Side-chain changes in a minibinder against a Mesorhizobium acetyltransferase

The target is a GCN5-related N-acetyltransferase from Mesorhizobium. Its site combines an exposed strand, a neighbouring helix and nearby loops, and the binder is a 77-residue miniprotein.

Target sequence: MAPRLQAEHDLPSAELDAVEERLRDYNRRLTGRDDDRALIFALRDEHGRAVGIAAGYSWAGIAGLTLMWVDETYRGLGHGRKLLNAFVAEAAARGSLRIWVSTHNFQAPGLYEKAGFERMSELTGWPEGQSNIILCKTIQST

Starting binder: GVRIEQLPDGYLKVVADFDGFTLEYVIRLLRPYDFEDDDDVEELVEIILTILSQVFDYTEEEKERVRDELRRELRRQ

Folding the sequences together gives this model.
Amino acid sequence: MAPRLQAEHDLPSAELDAVEERLRDYNRRLTGRDDDRALIFALRDEHGRAVGIAAGYSWAGIAGLTLMWVDETYRGLGHGRKLLNAFVAEAAARGSLRIWVSTHNFQAPGLYEKAGFERMSELTGWPEGQSNIILCKTIQST
Amino acid sequence: GVRIEQLPDGYLKVVADFDGFTLEYVIRLLRPYDFEDDDDVEELVEIILTILSQVFDYTEEEKERVRDELRRELRRQ
Repeated sequence: MAPRLQAEHDLPSAELDAVEERLRDYNRRLTGRDDDRALIFALRDEHGRAVGIAAGYSWAGIAGLTLMWVDETYRGLGHGRKLLNAFVAEAAARGSLRIWVSTHNFQAPGLYEKAGFERMSELTGWPEGQSNIILCKTIQST
Repeated sequence: GVRIEQLPDGYLKVVADFDGFTLEYVIRLLRPYDFEDDDDVEELVEIILTILSQVFDYTEEEKERVRDELRRELRRQ
């Protein structure tokens, strides 16, 4: 039977997870690198509610920060910088050589630049009149 | 306080309370550490304290208390 192309907007998460694991396994086989790991910091208030999260992964000598969030009532108090510094420190402890992040221009790209990240590329028009910026930081191991 | 839970595959979950906040994160161990070996424990203590100190503004006295708590938690593993 020939394969069929279908649009499926609510594909079960278990099916997507299984496909993602097959892709990671393929990457491991091609590169010999099976060290992909989650890298997540959660800062909680005294009621146990998350008020800041820095999350991403490390693999093959590179870490990627995919989520940086601080609750609105806690913004402007240095928590984002502290979480970013912790993310960088853990990536370094894992032996990462570089960290990348993707952020929109209307978020806080200055946070990353002050931490030594350098702009590598920019995707304009996402959304219209705005851009997404890729930044990278090189980690000194000594 | 600080608590440590050993996870499979060379991970430790670290939970640290300070100044009304709790930080949770999972550290990946780059090698098999022996939690009965004083040198291994001291190495881990310094790695973890360095990470916690990025988020919490510990005094030097507070760092010493955190080191002691980390030693106890690691040796309990």

At the start, the binder's third strand and the loop before it pair with the backbone of target Ala42, Arg44 and Glu46, while its first helix lies against the target helix around Ala86 and Ala89. All structures and binding outcomes here come from computation, with nothing measured at the bench. Each mutant changes one binder residue in the parent, meaning the best design so far.

1. By the model's reckoning, I27S makes a far stronger binder than the starting design. Binder Ile27, on the third strand, rests against target Glu90, whereas serine hardly reaches it. Binder Leu30 also gains contact with target Ala93, and binder Arg28 loses its like-charge encounter with target Arg37. Taking a greasy group away from a carboxylate may help, as may the shifts in the adjoining loop. I27S is carried forward.

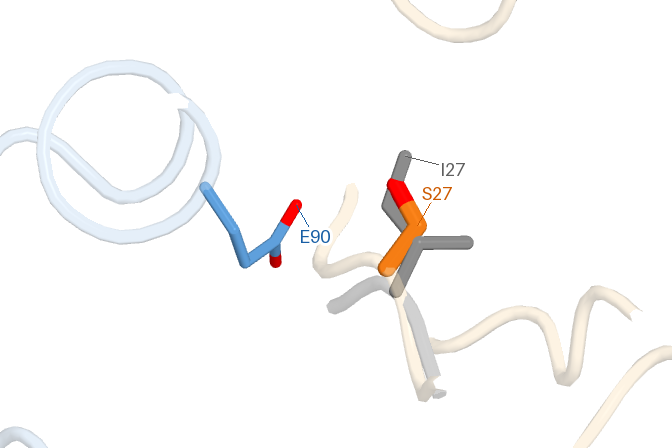
I27S beside target Glu90, with the old side chain gray, the new one orange and target residues blue. These views use one predicted model apiece and draw its polar contacts as dashes; the text counts only contacts that most of the models share.

2. Grafting D57Y onto the parent greatly loosens its predicted grip. Binder Asp57, in a loop, forms a salt bridge with target Lys82, while tyrosine finds no lasting partner. Losing the charge pair probably outweighs a new contact between binder Arg28 and target Asp35. Asp57 stays.

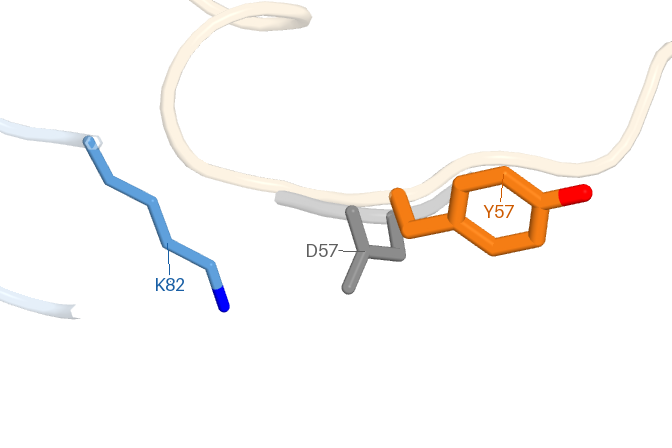
D57Y with target Lys82.

3. The I51M mutant is modelled to bind much less strongly than the parent. Binder Ile51, on the first helix, sits against target Phe41, Ala89 and Glu90. Methionine keeps these and adds Ala86, but binder Leu23, Leu30 and Gln54 lose touch with target Leu43, Arg94 and Asn85, respectively. Despite some gains elsewhere, the longer chain seems to unsettle the surrounding fit, and it is dropped.

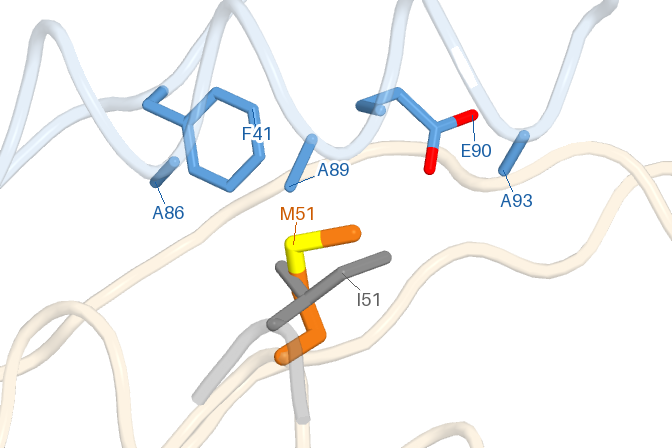
I51M among target Phe41, Ala86, Ala89 and Glu90.

4. For Y25I, predicted binding heads sharply downward. Binder Tyr25, on the third strand, lies against target Phe41 and Glu90, and isoleucine retains only Phe41. New hydrogen bonds appear elsewhere, but those from the backbone of binder Val26 and Arg28 to target Arg94 and Glu90 disappear. A short branched chain probably cannot span what the ring covers. The parent stands.

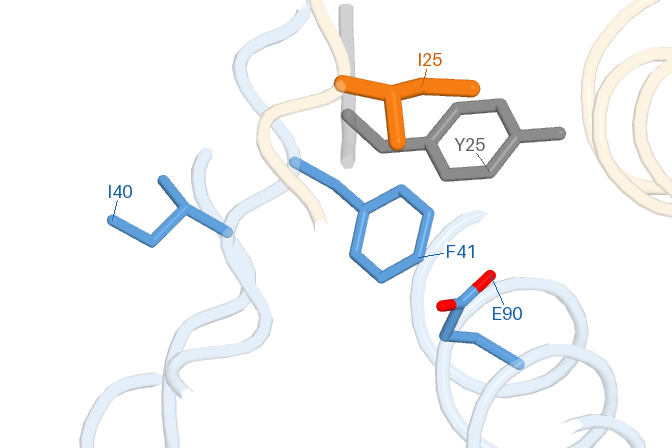
Y25I with target Ile40, Phe41 and Glu90.

5. The computed effect of I51A is a large decrease in binding. Alanine gives up the binder helix's contacts from this position to target Phe41, Ala89 and Glu90, and only grazes Ala86. A lone methyl group likely leaves this hydrophobic space underfilled, so the change is discarded.

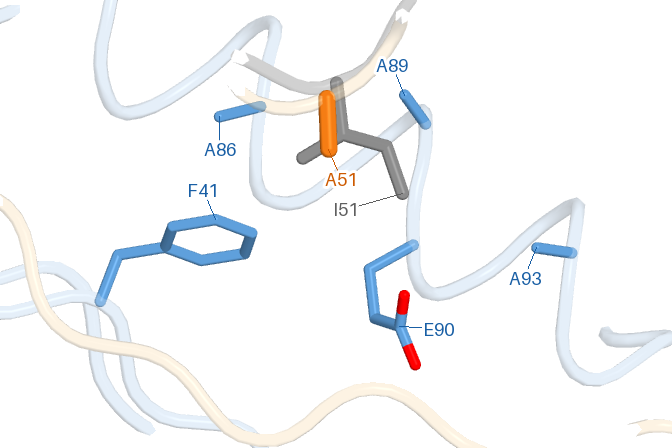
I51A among target Phe41, Ala86, Ala89 and Glu90.

6. With Y25L, binding is expected to fall far below the parent's. The mutant has no reliably placed complex, so its contacts cannot explain the result. Plausibly, leucine's hydrophobicity is no substitute for a flat ring against target Phe41 and Glu90. The binder keeps Tyr25.

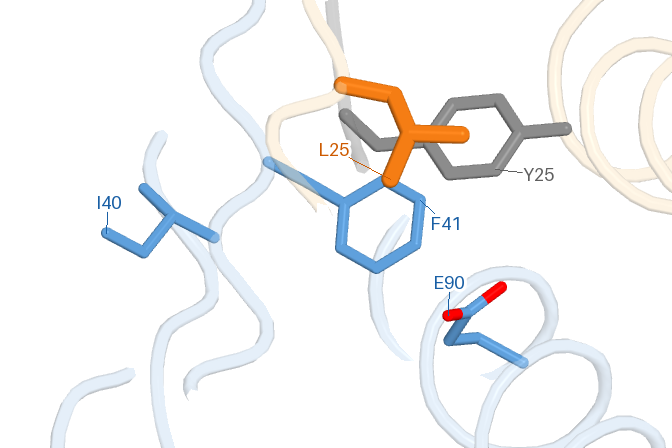
Y25L with target Ile40, Phe41 and Glu90.

7. The model rates V55W a far weaker binder than the parent. Binder Val55, on the first helix, touches target Lys82. With tryptophan the docking is uncertain, so it is only a guess that the fused rings are too bulky here. The change is dropped.

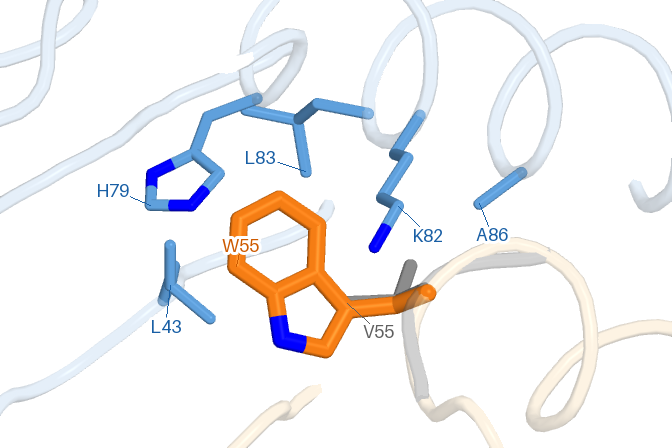
V55W near target Leu43, His79, Lys82 and Leu83.

8. Putting Y25K into the parent severely weakens its predicted hold. Again, no trustworthy bound arrangement emerges. Lysine could in principle pair with target Glu90, but it would also replace the ring beside target Phe41 with a flexible, charged chain, which is probably a poor trade. Tyrosine stays.

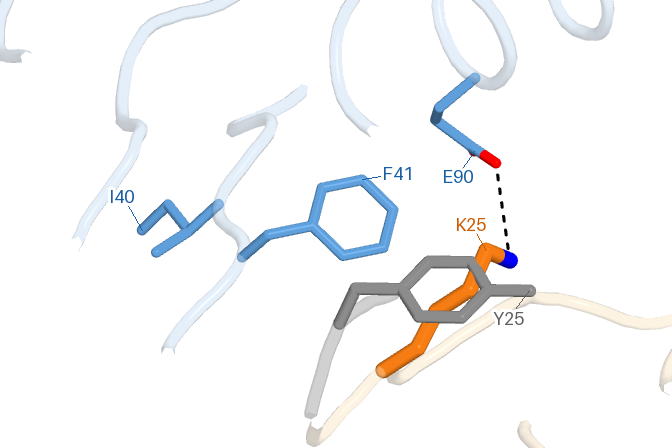
Y25K with target Ile40, Phe41 and Glu90.

9. The I51V mutant is predicted to bind more strongly than the parent. Valine preserves isoleucine's contacts with target Phe41, Ala89 and Glu90, and binder Gln54 picks up target Ala89. Given the methionine and alanine results, this position seems to suit a compact, beta-branched side chain, with valine perhaps letting the helices settle together better. I51V joins the parent.

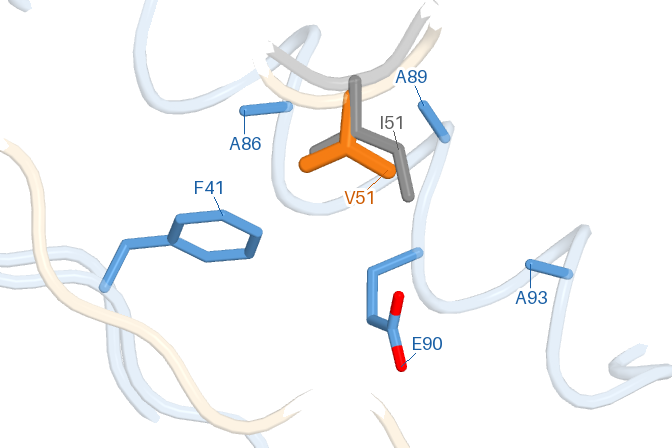
I51V among target Phe41, Ala86, Ala89 and Glu90.

10. Y11D moves predicted binding upward. Binder Tyr11, on the second strand, leans on target Arg37 and hydrogen-bonds to it, whereas aspartate forms a salt bridge with it. Binder Arg28 also gains contact with target Asp35, including a hydrogen bond to its backbone. Matching the arginine with an opposite charge is the likely benefit. Y11D is carried forward.

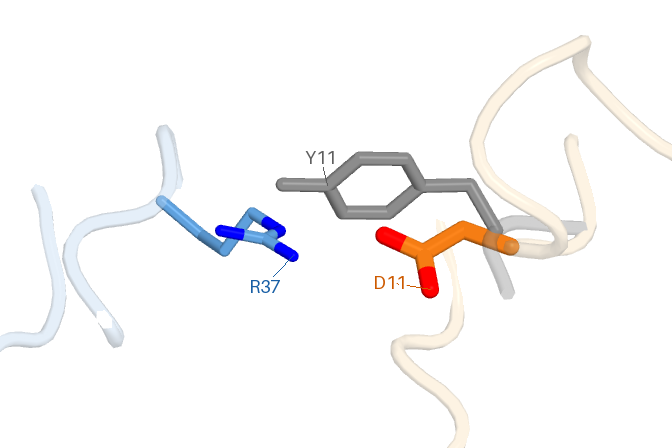
Y11D with target Arg37.

11. L23Q brings a large drop in computed binding. Binder Leu23, on the third strand, nestles against target Phe41 and Leu43, while glutamine only brushes these and Ala42. Binder Arg28 also lets go of target Asp35. A polar amide appears ill suited to this oily patch, so leucine stays.

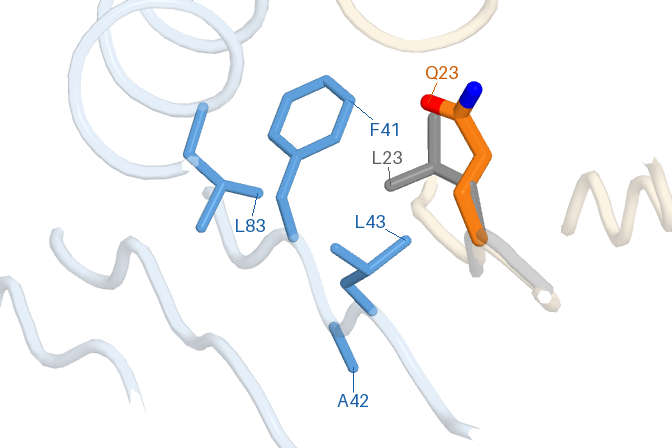
L23Q near target Phe41, Ala42 and Leu43.

12. With E24Y, binding is expected to stay about level with the parent. Binder Glu24, on the third strand, forms a salt bridge with target Arg44. Tyrosine instead lies against target Arg44 and Ala42, keeping the backbone hydrogen bond to Ala42. The added packing may offset the loss of the charge pair and of some contacts elsewhere. The parent keeps glutamate.

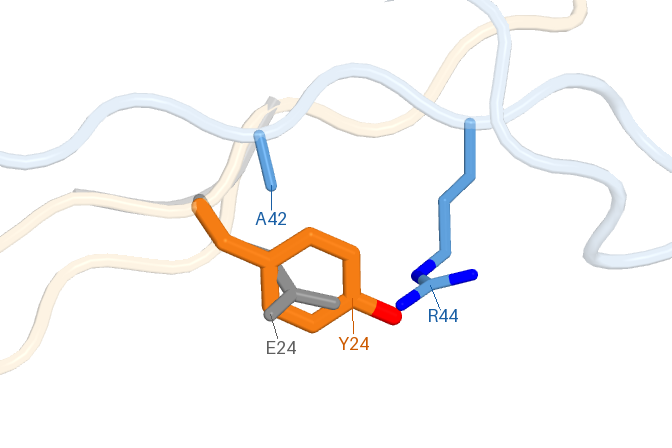
E24Y with target Ala42 and Arg44.

13. In the model, V55Y is about as good a binder as the parent. Tyrosine keeps valine's contact with target Lys82, reaches target Leu43 and Leu83, and hydrogen-bonds to target His79. Binder Leu23, however, loses target Leu43, which may cancel the gain. A single ring apparently fits where tryptophan does not, but valine is retained.

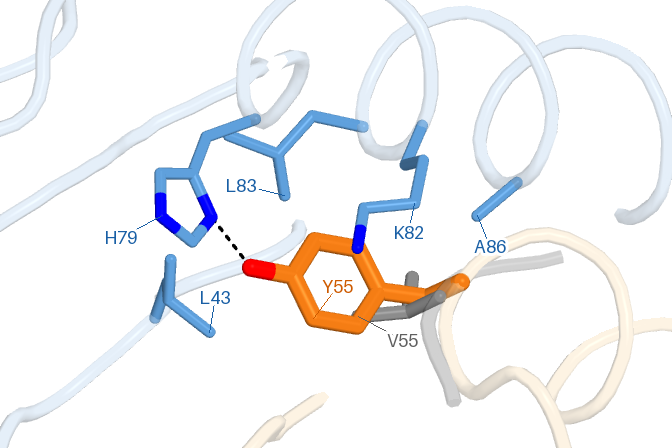
V55Y near target Leu43, His79, Lys82 and Leu83.

14. Adding Y25F to the parent leaves its predicted grip essentially unchanged. Phenylalanine meets target Phe41 and Glu90 just as tyrosine does, suggesting that the ring matters and the hydroxyl is dispensable. The change is not adopted.

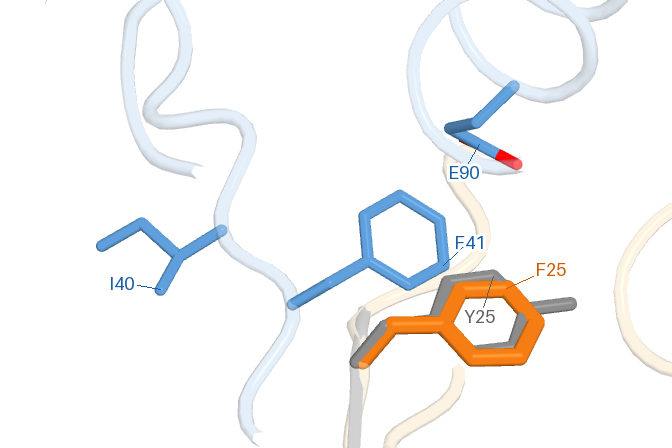
Y25F with target Ile40, Phe41 and Glu90.

15. The Y25W mutant is computed to bind about as strongly as the parent. Tryptophan holds on to target Phe41 and Glu90 and adds a hydrogen bond to Glu90, without evident benefit. Set beside isoleucine, leucine and lysine, this points to an aromatic face as the requirement. Tyrosine stays.

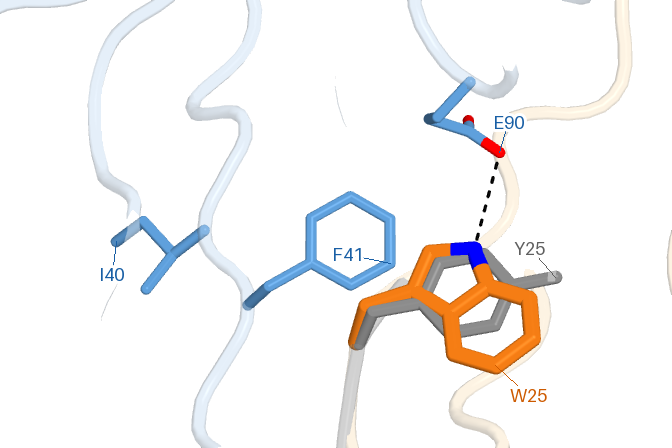
Y25W with target Ile40, Phe41 and Glu90.

16. For R28M, predicted binding shows no clear movement. In this parent, binder loop residue Arg28 touches target Asp35, Arg37 and Arg94 and hydrogen-bonds to the Asp35 backbone. Methionine loses Asp35 but keeps both arginine contacts and the bond from its own backbone to target Glu90. Relief of the repulsion with target Arg37 may balance the loss. The parent stands.

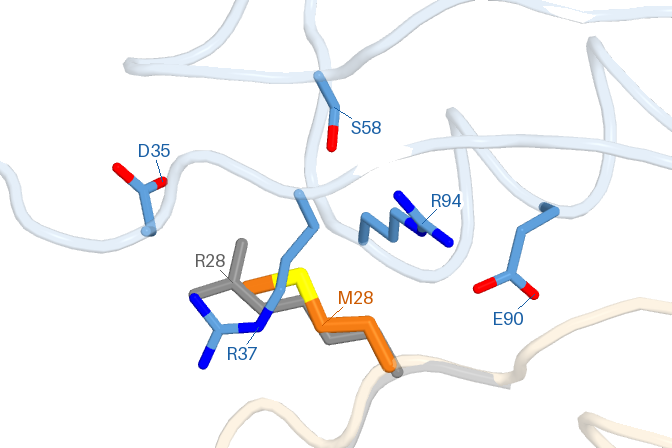
R28M among target Asp35, Arg37, Glu90 and Arg94.

The best design overall is Y11D/I27S/I51V. It is predicted to bind far better than the start, and its interface is modelled with confidence.

Final binder: GVRIEQLPDGDLKVVADFDGFTLEYVSRLLRPYDFEDDDDVEELVEIILTVLSQVFDYTEEEKERVRDELRRELRRQ

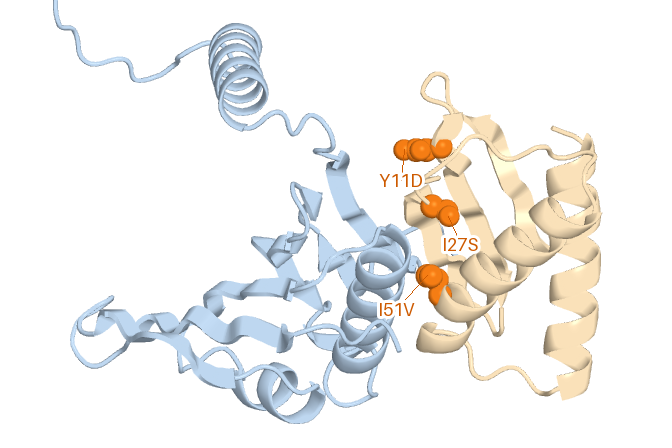
The final complex, with the target pale blue, the binder pale orange and the Y11D/I27S/I51V side chains as orange spheres.

For this target, the predictions favor a binder strand that pairs with the backbone of target Ala42, Arg44 and Glu46, backed by a hydrophobic cluster around target Phe41. On the binder, that cluster calls for leucine at 23, an aromatic ring at 25 (tyrosine, phenylalanine or tryptophan) and a beta-branched residue at 51, preferably valine. Binder Phe21 extends the packing to target Leu43, Val51, Tyr74 and His79, though no mutant tests it.

Around this core, the predictions favor aspartates at binder positions 11 and 57, facing target Arg37 and Lys82, and a small polar serine at 27, near target Glu90. The binder tolerates tyrosine at 24 or 55 and methionine at 28, although extra contacts alone do not guarantee better predicted binding. The binder choices to avoid are glutamine at 23, non-aromatic residues at 25, alanine or methionine at 51, tryptophan at 55, and trading the charge at 57 for tyrosine.